# Designing a minibinder against a bacterial thioesterase domain

The target is a thioesterase domain-containing protein from Alphaproteobacteria; the sequence shown may be just one domain of it.

Target sequence: MTEKSAFTLLHPLRVRWAECDAQGIVFNVNYFLYFDVGMTEWLRALGFGGGAMLEFYTVHAEADYKGSARFDEMIHIGMRCARLGRTSMTLEAAIFRGDDVLTQGKLVYVHAEPKTQTKTPLPEDFVARVLEFEKTAPERG

The site combines a strand running from target E55 to Y65, a neighbouring helical surface that includes F32 and D36, and a loop from E113 to K119. The binder, 71 residues long, lays its first strand alongside the target's and meets the rest of the site with its first and third helices.

Starting binder sequence: GKKLVVTIDEKETREAVKELKKENGDKVTVEQLYKYFVVVYGKKTGKPKLSPSEKQLLLLFARRLLRVFGR

This is the structural model for those sequences.
């Protein structure tokens, strides 16, 4: 069971027209754009936003659609780190309307250095900050 | 509920970058990466036709990868 209280990062977003079909229902694909918003705000909250933004590429994405968000509803995007590897991390995401979970996601990201164009270890200060930030300690490995 | 799962693992990602750089030098585009991922994912999963959500995810994978390897 996904609980809203499990997330330190909860980002409010009001659903807009551009995200919805003709019936005012969010297209399933647009939940991944919400997850990207959540990841960006998660990095910002950790101190790694803007000019300090770390770069990641995605190797795995999944979503479990449990309910539908509608035009003009207020949702919250939850994002938390579930696992820290050497060069990779797993984020768990959820979209809430109130306390109801509408969508759950899991994304695996690999850290990379653009100047060398290679994957690279998660920086130690980043890992330390994540461990301090999350309510439940991420798995290591 | 309905589930969506898309994987392009690290080995597949490295091979995509390697092959596209071989063909195009340092100028690899989002569209080239996306088209490559569609072929790889389709062959890997045995799916001749991908859903709109799968295609959009592969495009998002390509866009993030380009931020690392296109700059």
């Amino acid at each position: 069971m996904t609980e809203k209280s499990a997330f330190t990062l909860l980002h409010p977003l009001r659903v807009r027209w551009a995200e919805c079909d003709a019936q005012g229902i969010v297209f399933n694909v647009n939940y991944f754009l919400y997850f990207d918003v959540g990841m960006t705000e998660w990095l910002r909250a950790l101190g790694f936003g803007g000019g300090a933004m770390l770069e990641f590429y995605t190797v795995h994405a999944e979503a479990d659609y449990k309910g539908s968000a509608r035009f003009d509803e207020m949702i919250h995007i939850g994002m938390r780190c579930a696992r820290l590897g050497r060069t990779s991390m797993t984020l768990e995401a959820a979209i809430f309307r109130g306390d109801d979970v509408l969508t759950q996601g899991k994304l695996v990201y690999v850290h990379a250095e653009p100047k060398t164009q290679t994957k690279t270890p998660l920086p130690e200060d980043f890992v330390a900050r994540v461990l301090e930030f999350e309510k439940t300690a991420p798995e290591r490995g | 509920g309905k589930k969506l799962v898309v994987t392009i693992d690290e080995k597949e990602t490295r091979e995509a970058v390697k092959e596209l750089k071989k063909e195009n030098g340092d100028k690899v585009t989002v569209e080239q990466l996306y088209k490559y991922f569609v072929v790889v994912y389709g062959k890997k999963t045995g799916k001749p036709k991908l859903s709109p959500s799968e295609k959009q995810l592969l495009l998002l994978f390509a866009r993030r990868l380009l931020r690392v390897f296109g700059r």

Every structure and every effect on binding described here is computed, not measured. Each step edits the working design, meaning the best so far, and is compared with it. Residues belong to the binder unless marked as the target's.

## 1. F61Y and L65F

What happens when two side chains on the third helix grow?

Prediction: Binding is reduced. F61 lies across target T58 through A61; tyrosine keeps T58 and A61 and reaches target F32, but loses V59 and H60. F65 gives up leucine's contact with target Y57. Either larger group may fit poorly, and the starting design stays.

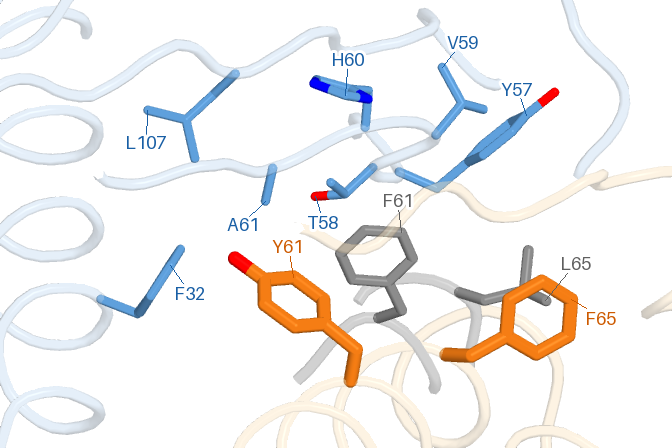
F61Y and L65F near target F32 and Y57 through A61, with old side chains gray, new ones orange and target residues blue. Throughout, dashed lines are the polar contacts of just the one model drawn; only those that persist from model to model count as bonds in the text.

## 2. V6I and R14E

What comes of a larger strand residue and a charge reversal on the first helix?

Prediction: Binding is improved. R14 sits close to the similarly charged target K119, whereas E14 forms a salt bridge with it. I6 keeps the backbone hydrogen bond to target A61, and K3 gains a salt bridge to target E62. Replacing repulsion with attraction is the likeliest explanation, though the edits are not separated. Both enter the working design.

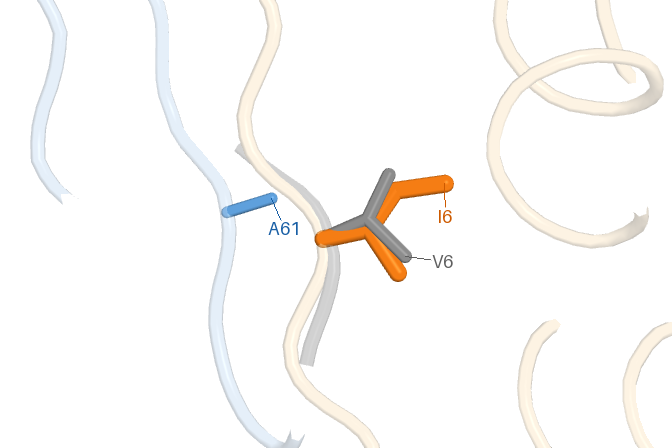
V6I beside target A61.

## 3. K3Q and L57M

Can a neutral amide on the strand and a methionine on the third helix do the same jobs?

Prediction: Binding is reduced. Q3 loses the salt bridge to target E62 and only grazes target D64. M57 touches target F32 and A61 just as leucine does. The missing charge is a plausible cause, although methionine's flexibility could also matter.

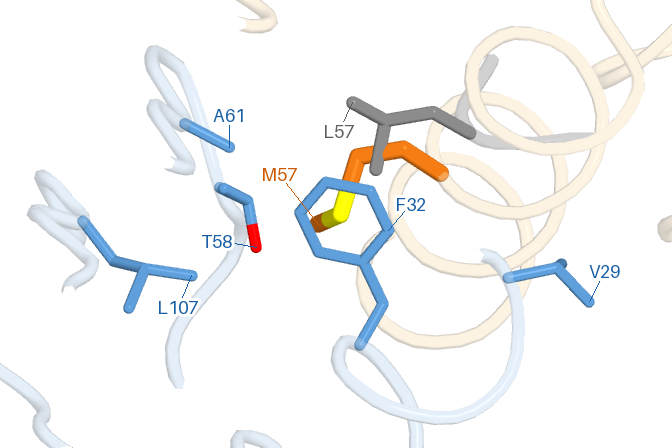
L57M among target V29, F32, T58 and A61.

## 4. F61A and R67K

How does the third helix respond to losing a ring and exchanging one positive residue for another?

Prediction: Binding is sharply reduced, and the binder can no longer be placed reliably. Alanine is too small to cover target T58 through A61 as F61 does. Lysine retains the charge with which R67 pairs with target E55, so the missing ring is the stronger suspect.

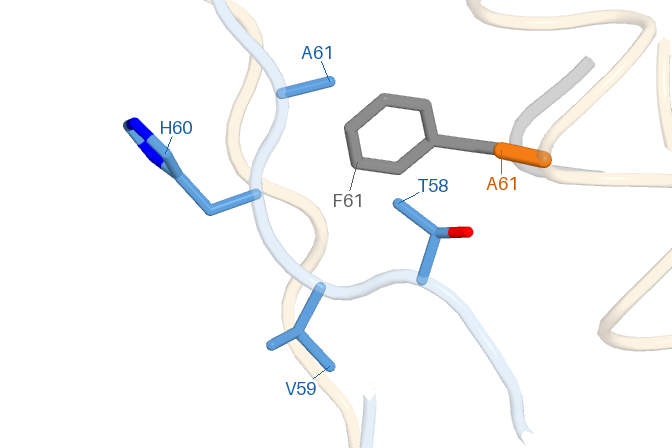
F61A opposite target T58 through A61.

## 5. I6L and E14L

What do leucines do in the strand and first helix?

Prediction: Binding is reduced. L6 preserves the backbone bond to target A61, but L14 finds no lasting partner in place of target K119. The bridge from K3 to target E62 also disappears. Lost charge pairing probably contributes.

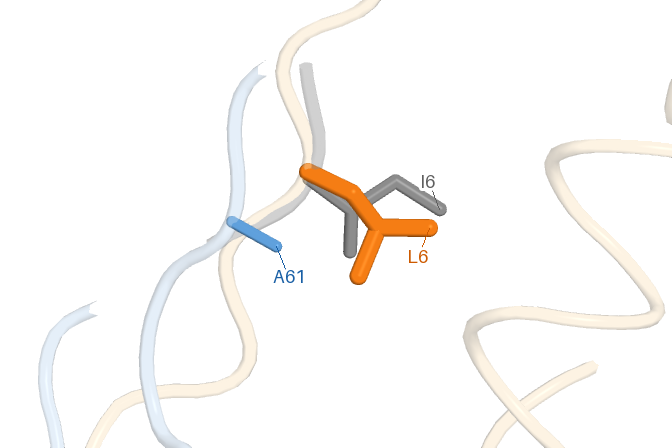
I6L next to target A61.

## 6. F61L and L65K

Will the third helix accept a smaller hydrophobic residue together with a new charge?

Prediction: There is a large reduction in binding, with no dependable model of the complex. Leucine lacks the broad face that F61 presents to target T58 through A61. Lysine puts a charge where L65 rests against target Y57. Either could disrupt this snug patch.

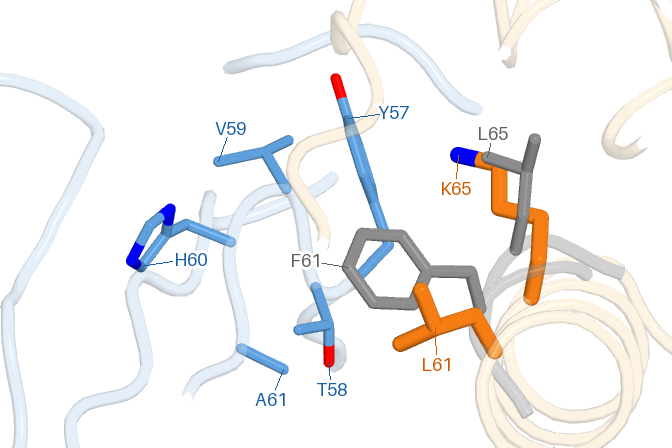
F61L and L65K facing target Y57 through A61.

## 7. K3R and K21R

Does arginine differ from lysine in the strand and first helix?

Prediction: Binding is essentially unchanged. R3 still pairs with target E62, though it leaves target D64, and R21 still hydrogen-bonds to target Q117. Similar chemistry seems to do similar work, and the working design keeps its lysines.

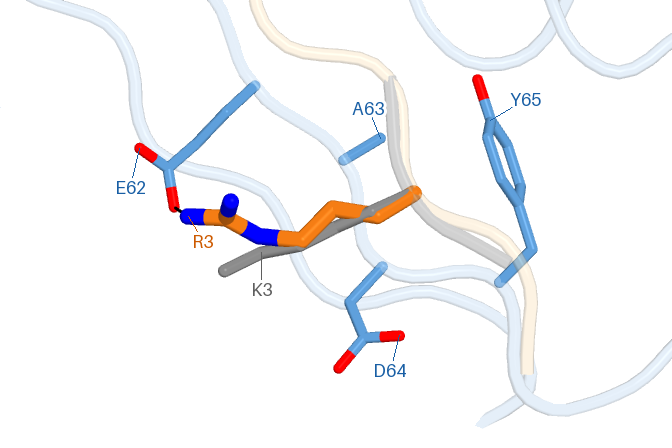
K3R alongside target E62 through Y65.

## 8. E14A and R67L

What follows when a charge is removed from each contacting helix?

Prediction: Reduced binding follows. A14 cannot pair with target K119, and L67 merely brushes target E55, arginine's former salt-bridge partner. V68 moves against target E55, but nonpolar contact is apparently a poor substitute for the lost pairs.

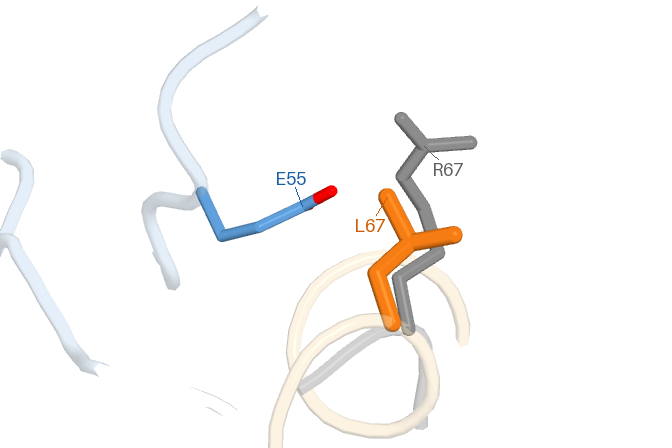
R67L near target E55.

## 9. F61K and R71E

How do a lysine in the third helix and an acidic final residue fare?

Prediction: Binding is greatly reduced, and the binder's position becomes uncertain. R71 hardly reaches target P114 and Q117, so it has little contact to lose. Replacing the F61 ring with a flexible, charged chain against the target strand is the more likely problem.

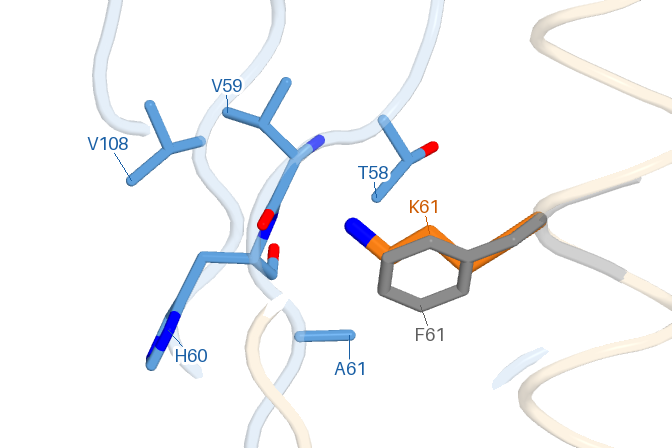
F61K near target T58 through A61 and V108, with the variant laid onto the earlier design's pose.

## 10. K21Y and S53E

What is the effect of a ring on the first helix and an acid on the third?

Prediction: Binding stays about the same. Y21 leans against target Q117 instead of hydrogen-bonding to it, and V17 joins that contact. Position 53 remains marginal, shifting from target V29 toward N28. Packing may offset the lost bond; neither edit is kept.

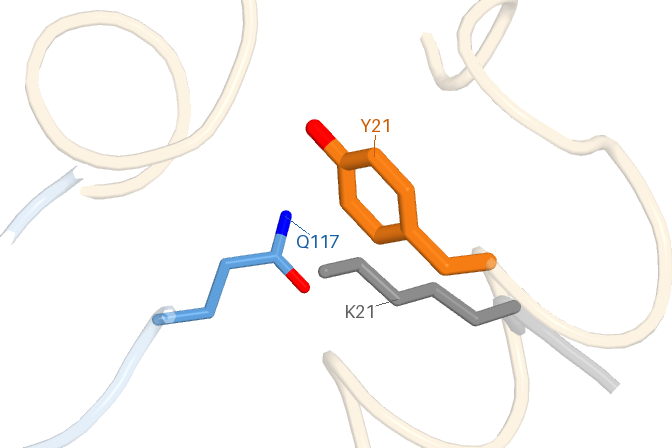
K21Y beside target Q117.

## 11. E10P and S53D

What if proline enters the start of the first helix and aspartate the third?

Prediction: No real change in binding results. E10 touches target V110 and pairs with target K119; P10 instead settles against target Y57 and V59. E14 gains contacts with target Y57 and T118, while D53 stays peripheral. The salt bridge at position 10 appears replaceable, but the working design stands.

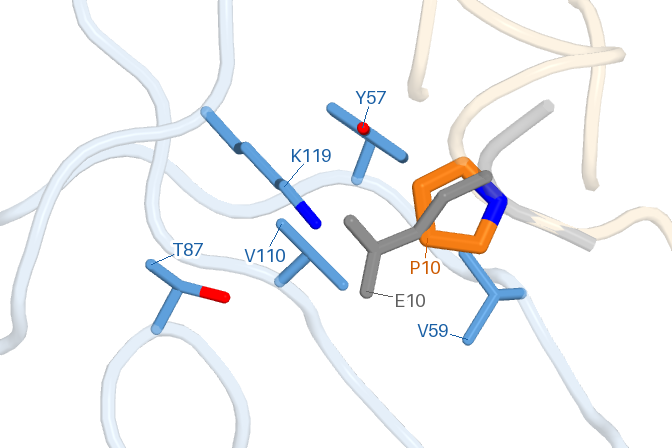
E10P among target Y57, V59, V110 and K119.

## 12. L4F and E10Y

Is there room for aromatic rings in the strand and first helix?

Prediction: Binding is reduced. F4 keeps leucine's contact with target F32 and backbone bond to target A63. Y10 trades its salt bridge for packing along target Y57 through V59 and a hydrogen bond to the T58 backbone. Meanwhile T13, K21 and L57 lose contact with target Y57, Q117 and A61, respectively, suggesting that the added bulk shifts the binder.

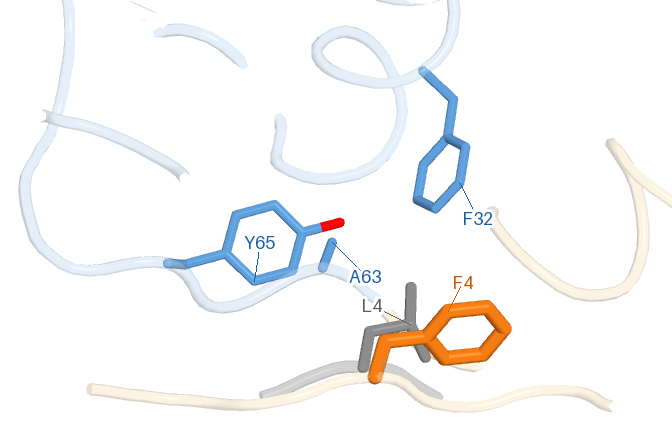
L4F near target F32, A63 and Y65.

## 13. K3M and K21F

Can hydrophobic residues stand in for lysines on the strand and first helix?

Prediction: Binding is reduced. M3 lies against target A63 and D64 but cannot pair with target E62. F21 loses the hydrogen bond to target Q117 and scarcely contacts it. As in step 3, removing the charge at position 3 accompanies a decline, again with a second edit present.

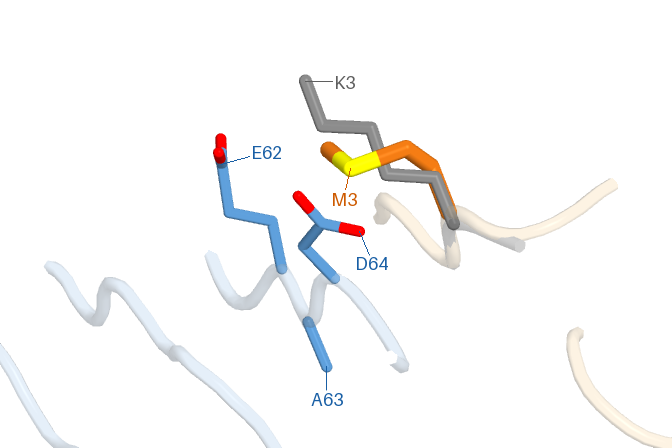
K3M beside target E62, A63 and D64.

## 14. L57K and R71L

What happens when the third helix gains a charge and the tail loses one?

Prediction: Binding is heavily reduced, leaving no trustworthy arrangement of the two proteins. L57 normally nestles against target F32 and A61, nonpolar residues that offer lysine no countercharge. With R71 so peripheral, L57K is the likelier cause.

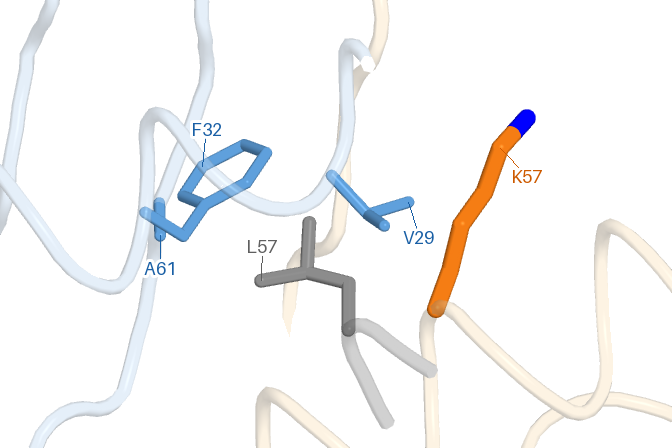
L57K near target V29, F32 and A61.

## 15. S53R and L57R

How do two arginines a turn apart on the third helix behave?

Prediction: Again binding is greatly reduced, and the modelled placement is unreliable. S53 only skims target V29, and acids there made little difference in steps 10 and 11. Arginine might crowd that spot, but the feature shared with step 14 is a charge facing target F32 and A61.

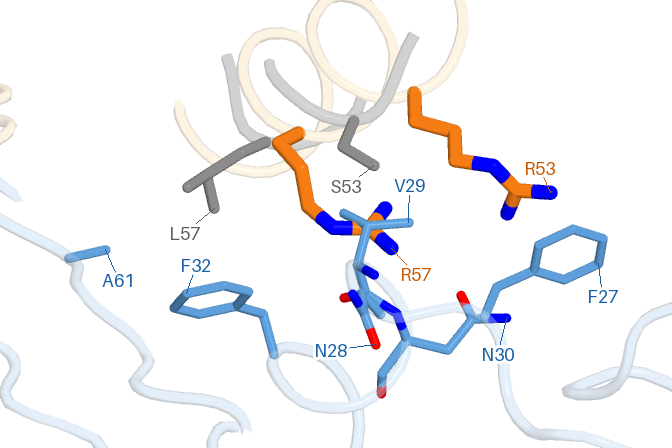
L57R and S53R near target F27 through N30, F32 and A61, with the variant laid onto the earlier design's pose.

## 16. T7Q and D9E

Do longer polar side chains matter in the strand and the loop after it?

Prediction: Binding is reduced. Q7 hydrogen-bonds to target H60 as threonine does, and E9, like aspartate, makes only glancing contact with target V59. The contacts do not explain this result.

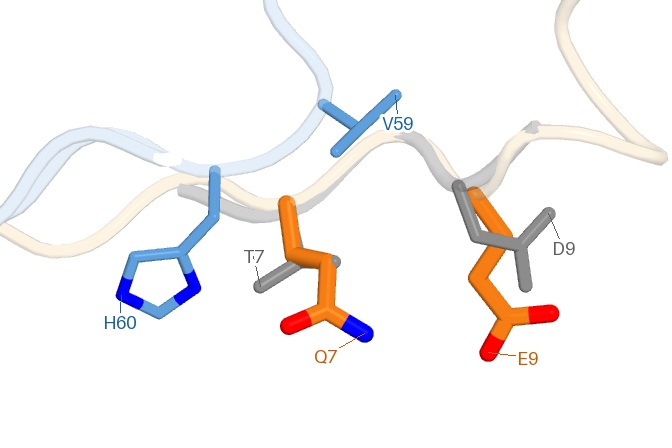
T7Q and D9E beside target V59 and H60.

## 17. I6L and R64D

What does a charge reversal on the third helix do alongside a leucine in the strand?

Prediction: The reduction in binding is large. R64 pairs with target D36 while lying against target M39, F56, Y57 and Y109. The short, acidic D64 loses all of this and makes only a hydrogen bond to target T58. L6 keeps its backbone bond and featured in a milder decline in step 5, which points toward R64D.

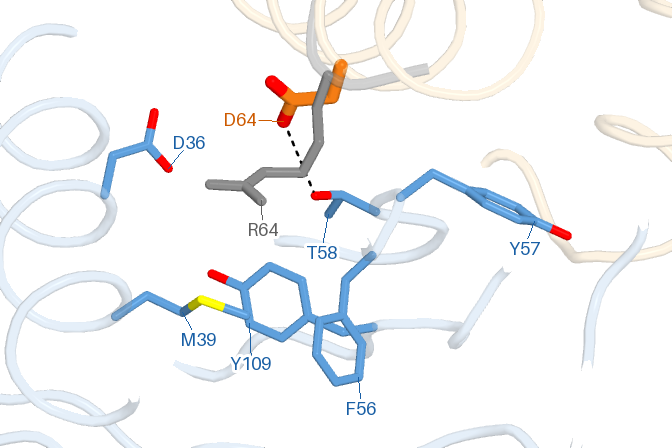
R64D among target D36, M39, F56, Y57, T58 and Y109.

## 18. E14A and F61Y

How do these previously tried helix edits behave together?

Prediction: Binding is sharply reduced. A14 loses target K119, Y61 again loses target V59 and H60, and K21 lets go of target Q117. Each edit appeared in a more moderate decline earlier, so their costs may accumulate.

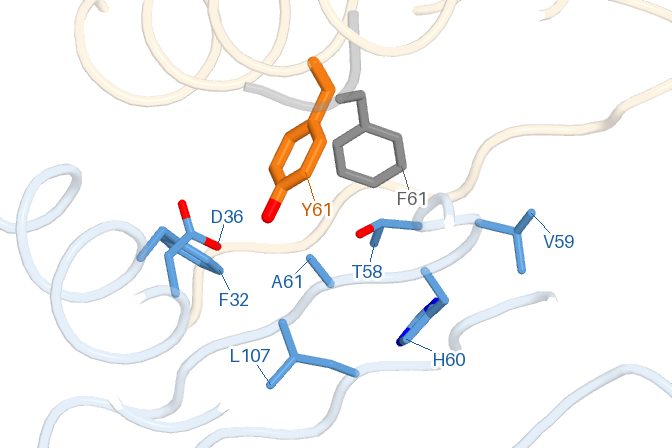
F61Y near target F32, D36 and T58 through A61.

## 19. K2G and E10A

What results from trimming side chains in the opening loop and first helix?

Prediction: Binding is improved. G2 keeps the backbone bond to target Y65, which needs no side chain. A10 gives up target V110 and K119 and fits against target Y57, while E14 gains a hydrogen bond to target Y57 and contact with target T118. A small residue may let the helix seat better, though K2G could contribute. Both edits are kept.

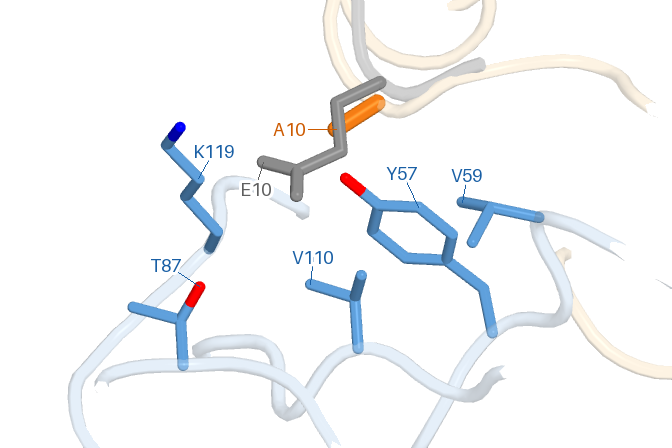
E10A among target Y57, V59, V110 and K119.

## What this target wants

The best design overall carries K2G, V6I, E10A and R14E. Its modelled interface is confident, and its predicted binding is improved over the start.

Final binder sequence: GGKLVITIDAKETEEAVKELKKENGDKVTVEQLYKYFVVVYGKKTGKPKLSPSEKQLLLLFARRLLRVFGR

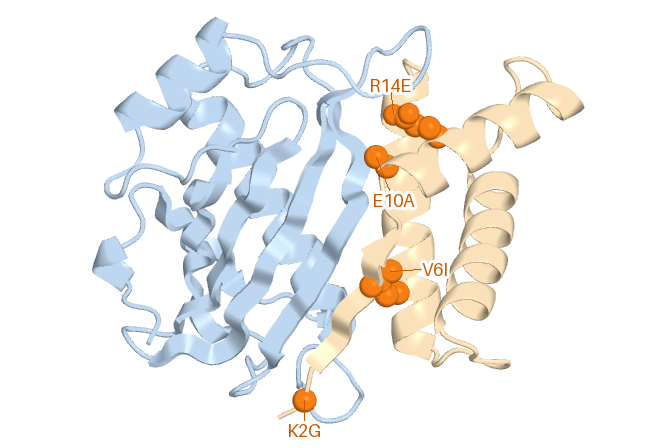
The final complex, with the target pale blue, the binder pale orange and side chains that differ from the start as orange spheres.

Because edits came in pairs, preferences at single positions are inferences. The predictions favor a binder strand whose backbone at positions 2, 4, 6 and 8 pairs with target Y65, A63, A61 and V59, with a positive residue at position 3 for target E62.

On the third helix, they favor nonpolar L57 against target F32 and A61, phenylalanine at 61 across target T58 through A61, and L65 against target Y57. Arginines at 64 and 67 complement target D36 and E55.

On the first helix, they favor a small residue at 10 and glutamate at 14. That glutamate first pairs with the charge of target K119, and in the final model hydrogen-bonds to its backbone and to target Y57. Positions 21 and 53 tolerate some variety.

The predictions weigh most heavily against a charge at 57, replacing F61 and an acid at 64. They also discourage stripping the charge from position 3 or 14, and adding rings at 4 and 10 together.